# Nanobody design review: phosphocarrier protein NPr

Target, NPr from Pontiella: MYLREKEGTLDTHSQIVRINSRFGLHMRPAAEISKVASNFDAIVVFYKGVRIAHAHSVVEMLMLGAFHGDELKMTSVGSDAKEALKAIADLLADYSDDQSPQDIDSEAA

Starting nanobody: QVQLVESGGGLVQAGGSLRLSCAASGFISGAIVLAWYRQAPGKEREWVAAIDPLQGSIKYADSVKGRFTISRDNAKNTVYLQMNSLKPEDTAVYYCYVMGRDEYWGQGTQVTVSA

The predicted pose of the binder on its target:
Amino acid sequence: MYLREKEGTLDTHSQIVRINSRFGLHMRPAAEISKVASNFDAIVVFYKGVRIAHAHSVVEMLMLGAFHGDELKMTSVGSDAKEALKAIADLLADYSDDQSPQDIDSEAA
Amino acid sequence: QVQLVESGGGLVQAGGSLRLSCAASGFISGAIVLAWYRQAPGKEREWVAAIDPLQGSIKYADSVKGRFTISRDNAKNTVYLQMNSLKPEDTAVYYCYVMGRDEYWGQGTQVTVSA
Repeated sequence: MYLREKEGTLDTHSQIVRINSRFGLHMRPAAEISKVASNFDAIVVFYKGVRIAHAHSVVEMLMLGAFHGDELKMTSVGSDAKEALKAIADLLADYSDDQSPQDIDSEAA
Repeated sequence: QVQLVESGGGLVQAGGSLRLSCAASGFISGAIVLAWYRQAPGKEREWVAAIDPLQGSIKYADSVKGRFTISRDNAKNTVYLQMNSLKPEDTAVYYCYVMGRDEYWGQGTQVTVSA
């Protein structure tokens, strides 16, 4: 069903991204994605199986239930579609578990 | 199994108008973005307009802003592209696209704008 080369050669922009955070696509990376997505004239959407999330919506991204190591299809439409995909892919590739959940919890304190 | 069918293309003089329609022949699960693309002879297919009915957002390529309007009719499950002030450079095959769980493309409708 999915043809990567066909998707990559069409005017729509799609790619597969992997969740590198050890705690999955949790609140912090989702908030960073939403912030980055808002800089582009594009609609960006994540797919995990039958679940779908707009990149500008933290709540929708959390509801994907994406875990460490999961691969998501990311698709974009718009004037900045290619740039938006690259920026978000770079964010996800660079987002590692160097910020542990304990660090996140102590920030809240 | 789902087919998108475009209609409304044709020959028109510069400055004229056309309205394209795109109807789905079946159910499209999880449709999120409805869009129009176009491809001129010898060029790559390019994005023209998109509507995200769930978020209410509508976007246009710079080359068509102010001249083209994308819309949809919920009752008819149909997407439209109103094209006004047409120019010869708008000559292309126009394709309907639905981004949902899967991607769906129509077969295209020819629009030719003569000087």

The site is mostly strand surface, including target Ile43, Val45, Tyr47, Ile52, His54 and Val77, with Asp41 and Glu60 nearby. All three nanobody CDRs and part of the framework meet it. Numbering runs sequentially along each chain, without an antibody scheme. Structures and outcomes here are computational predictions, not measurements. Each variant is built on and compared with the incumbent, the best design so far.

## 1. I32G/D102E

Binder Ile32 in CDR1 rests against target Val45, Ile52 and His54; Asp102 in CDR3 has no lasting contact. The predicted verdict is strongly beneficial, and this variant becomes the incumbent. Binder Gly32 and Met99 gain backbone hydrogen bonds to target His54 and Tyr47 respectively, while Glu102 stays free. Removing bulk may let the backbone approach, though neither mutation is tested alone.

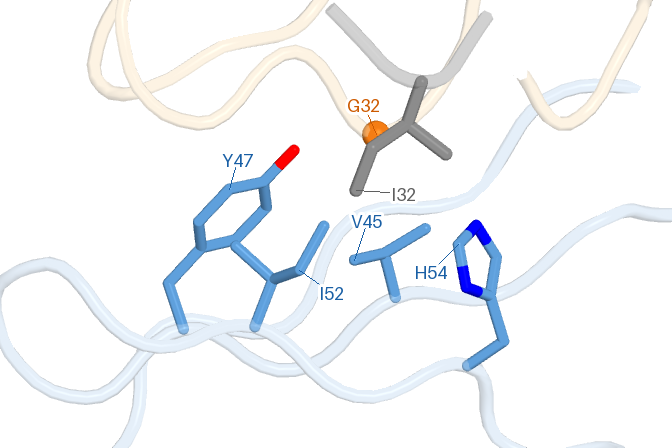
I32G beside target Val45, Tyr47, Ile52 and His54, with the old side chain gray, the new orange and target residues blue. Only one of the repeated predictions is pictured each time, with dashes for its possible hydrogen bonds; the discussion ignores those that don't recur across predictions.

## 2. I51M

Binder Ile51 in CDR2 only grazes target Ile43. The predicted binding call is no change, so the incumbent stays. Methionine is equally peripheral, probably leaving little to gain.

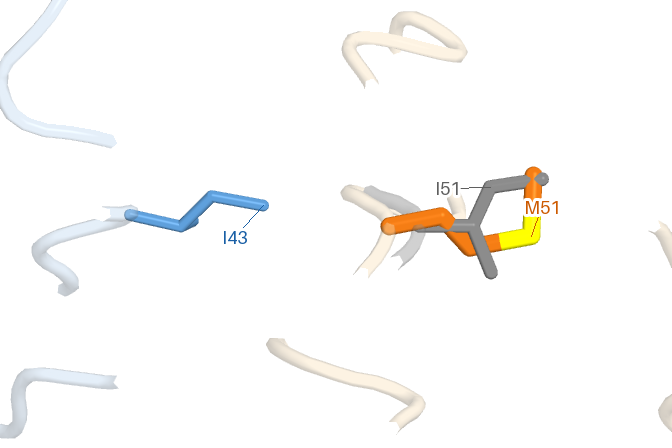
I51M near target Ile43.

## 3. G32P/Q55E

Binder Gly32 hydrogen-bonds to target His54, and Gln55 in CDR2 to target Glu60. The modelled complex is likely looser than the incumbent's. Both bonds disappear, although Glu55 lies against target His54 and His56. Proline lacks a backbone NH, and glutamate may repel target Glu60; either could be responsible.

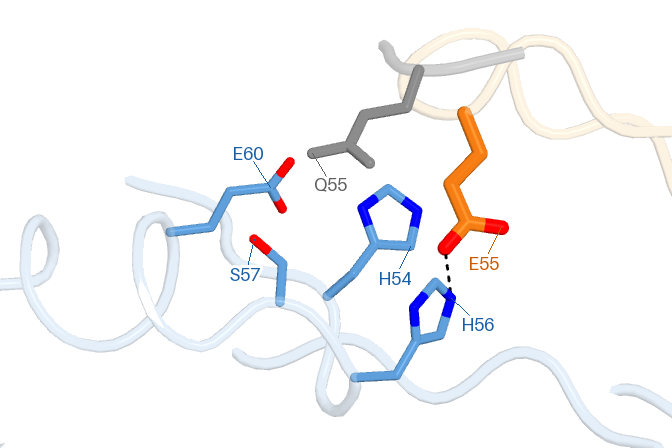
Q55E with target His54, His56, Ser57 and Glu60.

## 4. G30S/L54V

Binder Gly30 in CDR1 makes a backbone hydrogen bond to target Tyr47; Leu54 in CDR2 covers target Ile52 and His54. The predicted effect is inconsequential, and neither mutation is kept. Ser30 gives up the bond and skims target Ile52, while Val54 retains only target His54. The lost contacts appear dispensable here.

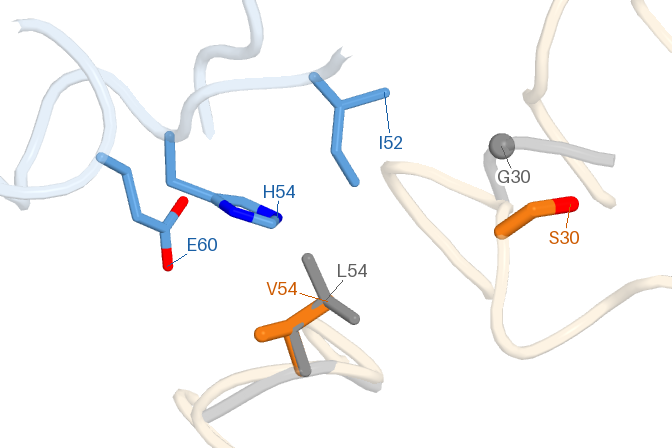
L54V and G30S with target Ile52, His54 and Glu60.

## 5. V33I

Binder Val33 in CDR1 touches target Val77. The prediction is a gain, making this the incumbent. Ile33 reaches target Ile43, Val45 and Ser76 as well. Its extra carbon probably fills space over this largely nonpolar patch.

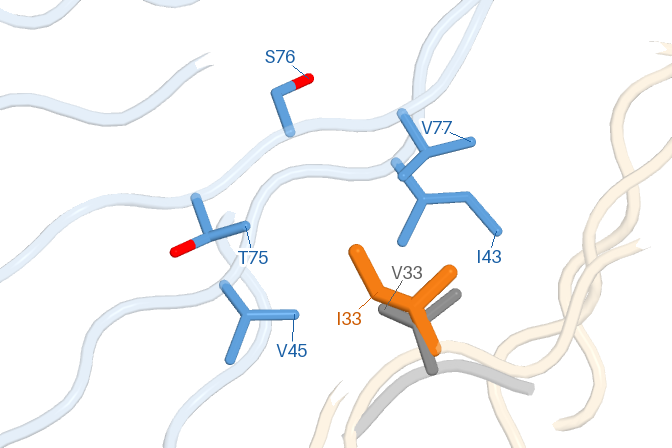
V33I with target Ile43, Val45, Thr75, Ser76 and Val77.

## 6. G30E/G32P

The binder's glycines bond through their backbones to target Tyr47 and His54. This complex is predicted to be much looser. Pro32 contacts target Val45, Tyr47 and Ile52, and Glu30 brushes target Ile52, but both bonds go, as does binder Met99's bond to target Tyr47. Added nonpolar contact apparently cannot replace the backbone bonding.

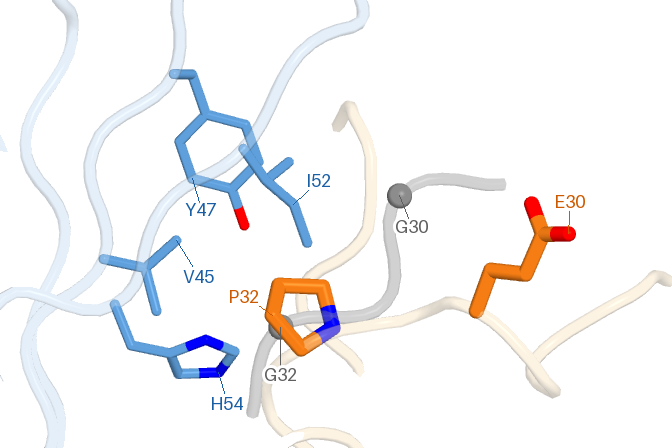
G32P and G30E with target Val45, Tyr47, Ile52 and His54.

## 7. A31Q

Binder Ala31 in CDR1 lightly touches target Ile52. The computed verdict is strongly detrimental. Gln31 contacts that residue more fully, but both flanking glycines lose their hydrogen bonds, suggesting that the loop is disturbed.

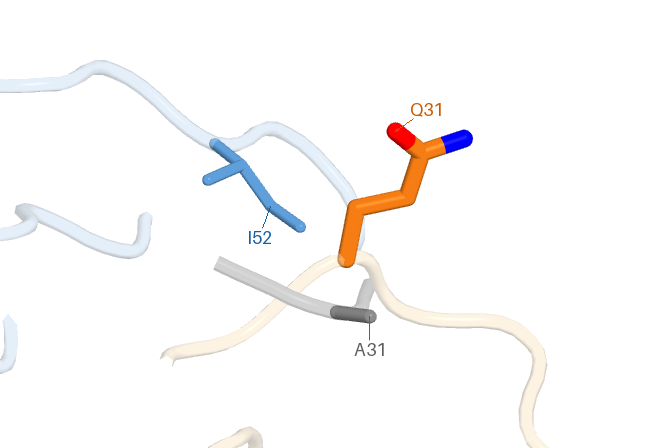
A31Q beside target Ile52.

## 8. A35W

Binder Ala35, at the end of CDR1, has slight contact with target Val77. The predicted call is a large loss. No reliable bound arrangement emerges, so new contacts cannot be assigned. Tryptophan is probably too large for the space.

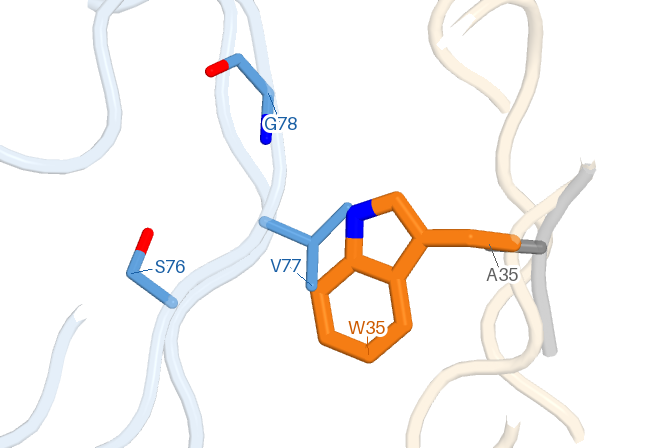
A35W laid onto the incumbent's pose, with target Ser76, Val77 and Gly78.

## 9. K59L/E103N

Binder Lys59 in CDR2 lies along target Asp41, Ala42 and Ile43; Glu103 in CDR3 hydrogen-bonds to target Thr12. The modelled complex is likely far looser. Leu59 loses target Asp41, Asn103 switches to target Lys73, and binder Gly30 and Met99 lose contacts with target Tyr47. Removing a positive charge near an aspartate may hurt, but the mutations cannot be separated.

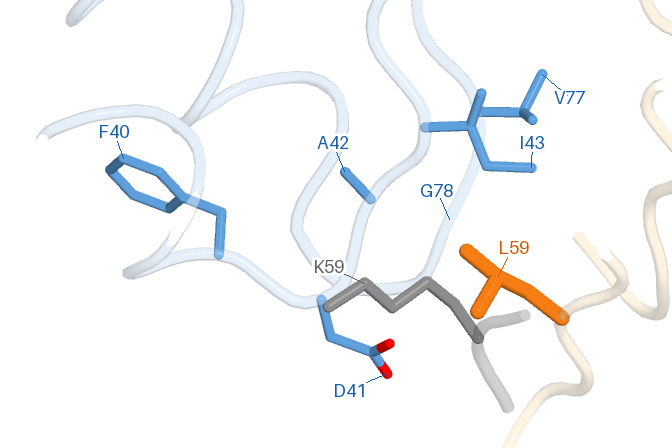
K59L with target Phe40, Asp41, Ala42, Ile43, Val77 and Gly78.

## 10. L54Y/R101L

Binder Leu54 sits on target Ile52 and His54, and Arg101 in CDR3 on target Val50. The predicted verdict is beneficial, and the pair enters the incumbent. Tyr54 keeps the same partners, Leu101 adds target Tyr47, and binder Tyr97 reaches target Val77. Leucine plausibly suits this nonpolar edge better than a charged group, though tyrosine may also contribute.

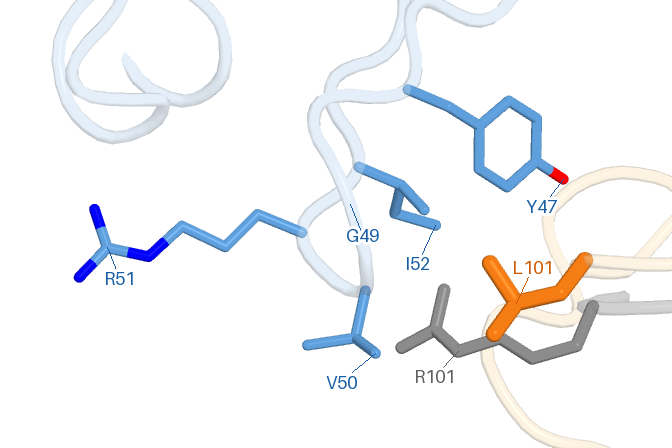
R101L with target Tyr47, Gly49, Val50, Arg51 and Ile52.

## 11. G30I/Y54H

Binder Gly30 bonds to target Tyr47, and Tyr54 leans on target Ile52 and His54. The computed call is a large loss. Ile30 merely skims target Ile52, the binder's new histidine finds no stable partner, and binder Gly30's and Gly100's bonds to target Tyr47 vanish. Since G30S/L54V is tolerated, greater bulk at 30 or greater polarity at 54 may be the problem.

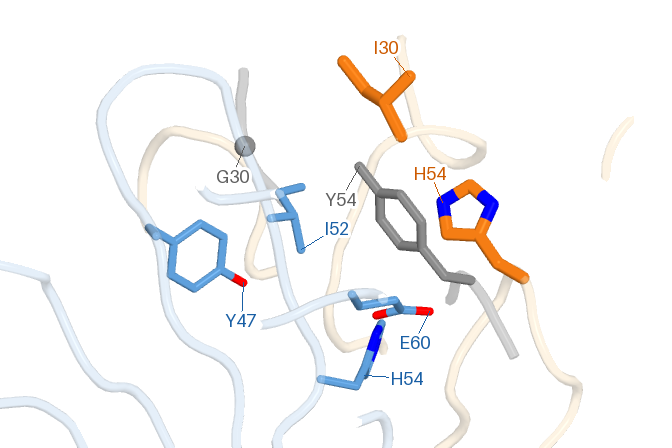
Y54H and G30I with target Tyr47, Ile52, His54 and Glu60.

## 12. A31S

Binder Ala31 sits at the fringe of target Ile52. The variant's complex is predicted to be much looser. Ser31 makes a backbone hydrogen bond to target Tyr47, but both neighboring glycines lose theirs, as with glutamine. Serine is small, so loop geometry seems a likelier cause than bulk alone.

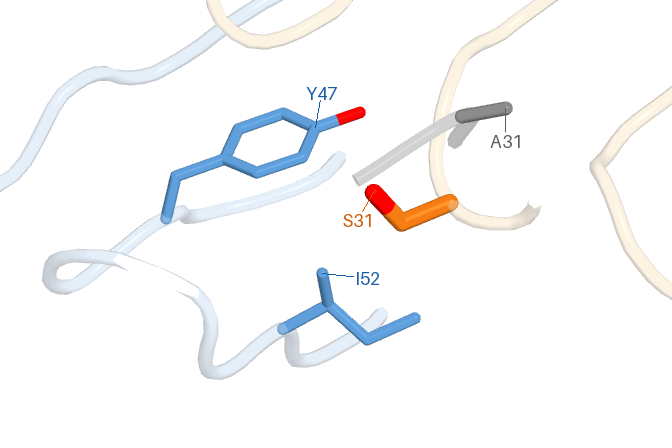
A31S with target Tyr47 and Ile52.

## 13. A50L

Binder Ala50 in CDR2 grazes target Ile43 and Val77. The modelled effect is strongly detrimental. Leu50 presses against target Val77, which binder Trp47 loses, and binder Lys59 leaves target Ile43. Despite new framework contacts with target Thr9, Leu10 and Thr12, leucine seems to crowd out established packing.

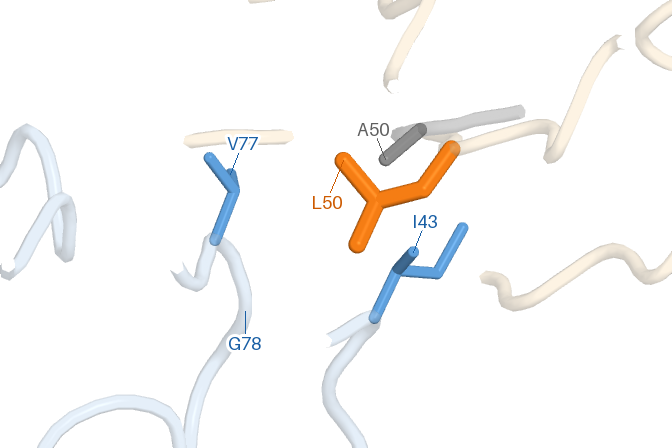
A50L with target Ile43, Val77 and Gly78.

## 14. A31S/M99I

Binder Ala31 just reaches target Ile52; Met99 in CDR3 touches target Thr75 and bonds through its backbone to target Tyr47. The predicted call is a loss. The binder shifts: Ser31 bonds to target Tyr47, Ile99 keeps only target Thr75, and both CDR1 glycines again lose their bonds. New contacts with target His13 and Lys73 may explain why the loss is milder than with A31S alone.

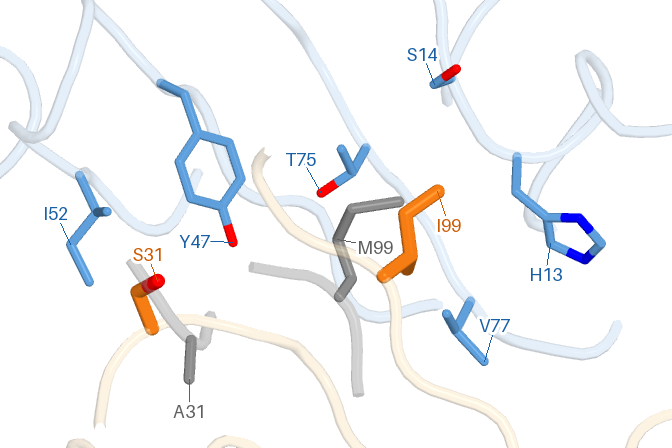
M99I and A31S with target His13, Ser14, Tyr47, Ile52, Thr75 and Val77.

## 15. P53I

Binder Pro53 in CDR2 makes glancing contact with target His54. The modelled complex is likely far looser. Ile53 holds no contact, the binder moves, the CDR1 glycine bonds break, and binder Ile33 leaves target Ile43. Proline's rigidity probably supports the loop shape that this pose needs.

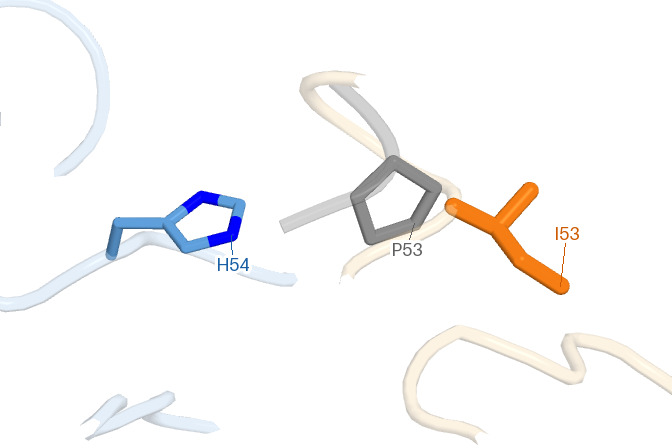
P53I near target His54.

## 16. I51L

Binder Ile51 is marginally in contact with target Ile43. The predicted verdict is inconsequential, and the incumbent stands. Leucine stays as peripheral as methionine, suggesting tolerance for similar nonpolar residues.

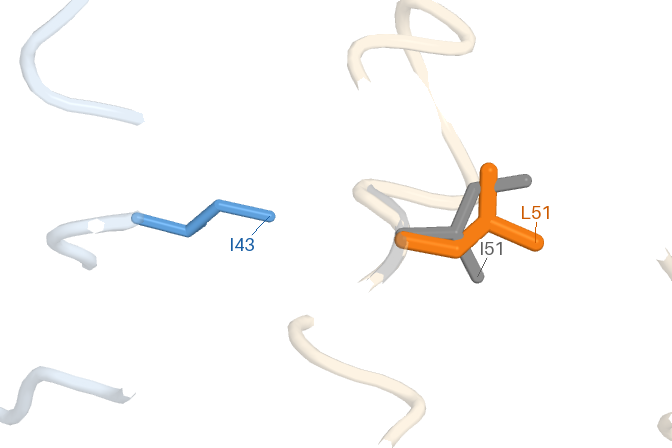
I51L near target Ile43.

## The resulting design

The best design is variant 10, carrying I32G/V33I/L54Y/R101L/D102E. Its interface is modelled confidently, and its predicted binding is far better than the starting nanobody's.

Final sequence: QVQLVESGGGLVQAGGSLRLSCAASGFISGAGILAWYRQAPGKEREWVAAIDPYQGSIKYADSVKGRFTISRDNAKNTVYLQMNSLKPEDTAVYYCYVMGLEEYWGQGTQVTVSA

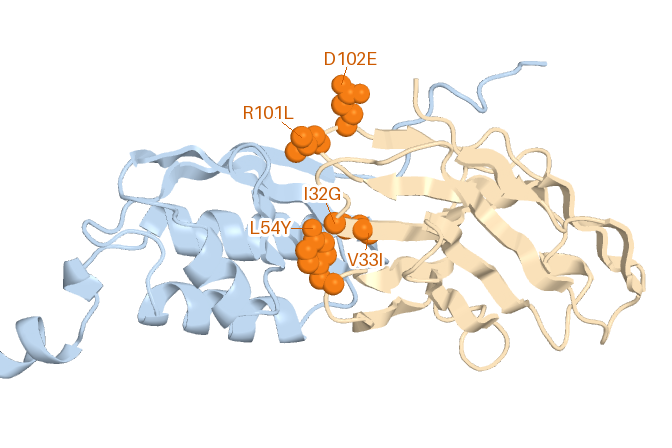
The final complex, with the target pale blue, the binder pale orange and side chains that differ from the start as orange spheres.

## What this target wants

The predictions favor a close backbone approach, with binder Gly32 bonding to target His54, and Gly30, Met99 and Gly100 to target Tyr47. They favor fitted nonpolar side chains around it: binder Ile33 over target Ile43, Val45 and Val77, with Trp47 and Tyr97 also on that last residue. Binder Tyr54 over target Ile52 and His54, and Leu101 against target Tyr47 and Val50, are favored as a pair. Binder Gln55, Lys59 and Glu103 are worth retaining, though each is changed only alongside another mutation.

The predictions also favor keeping binder Ala31, Ala35, Ala50 and Pro53: they touch the target only lightly, yet every replacement tried is costly. Combinations with proline at binder position 32, or glutamate or isoleucine at 30, are best avoided. Added contact tends to be a poor trade when it displaces the backbone hydrogen bonds.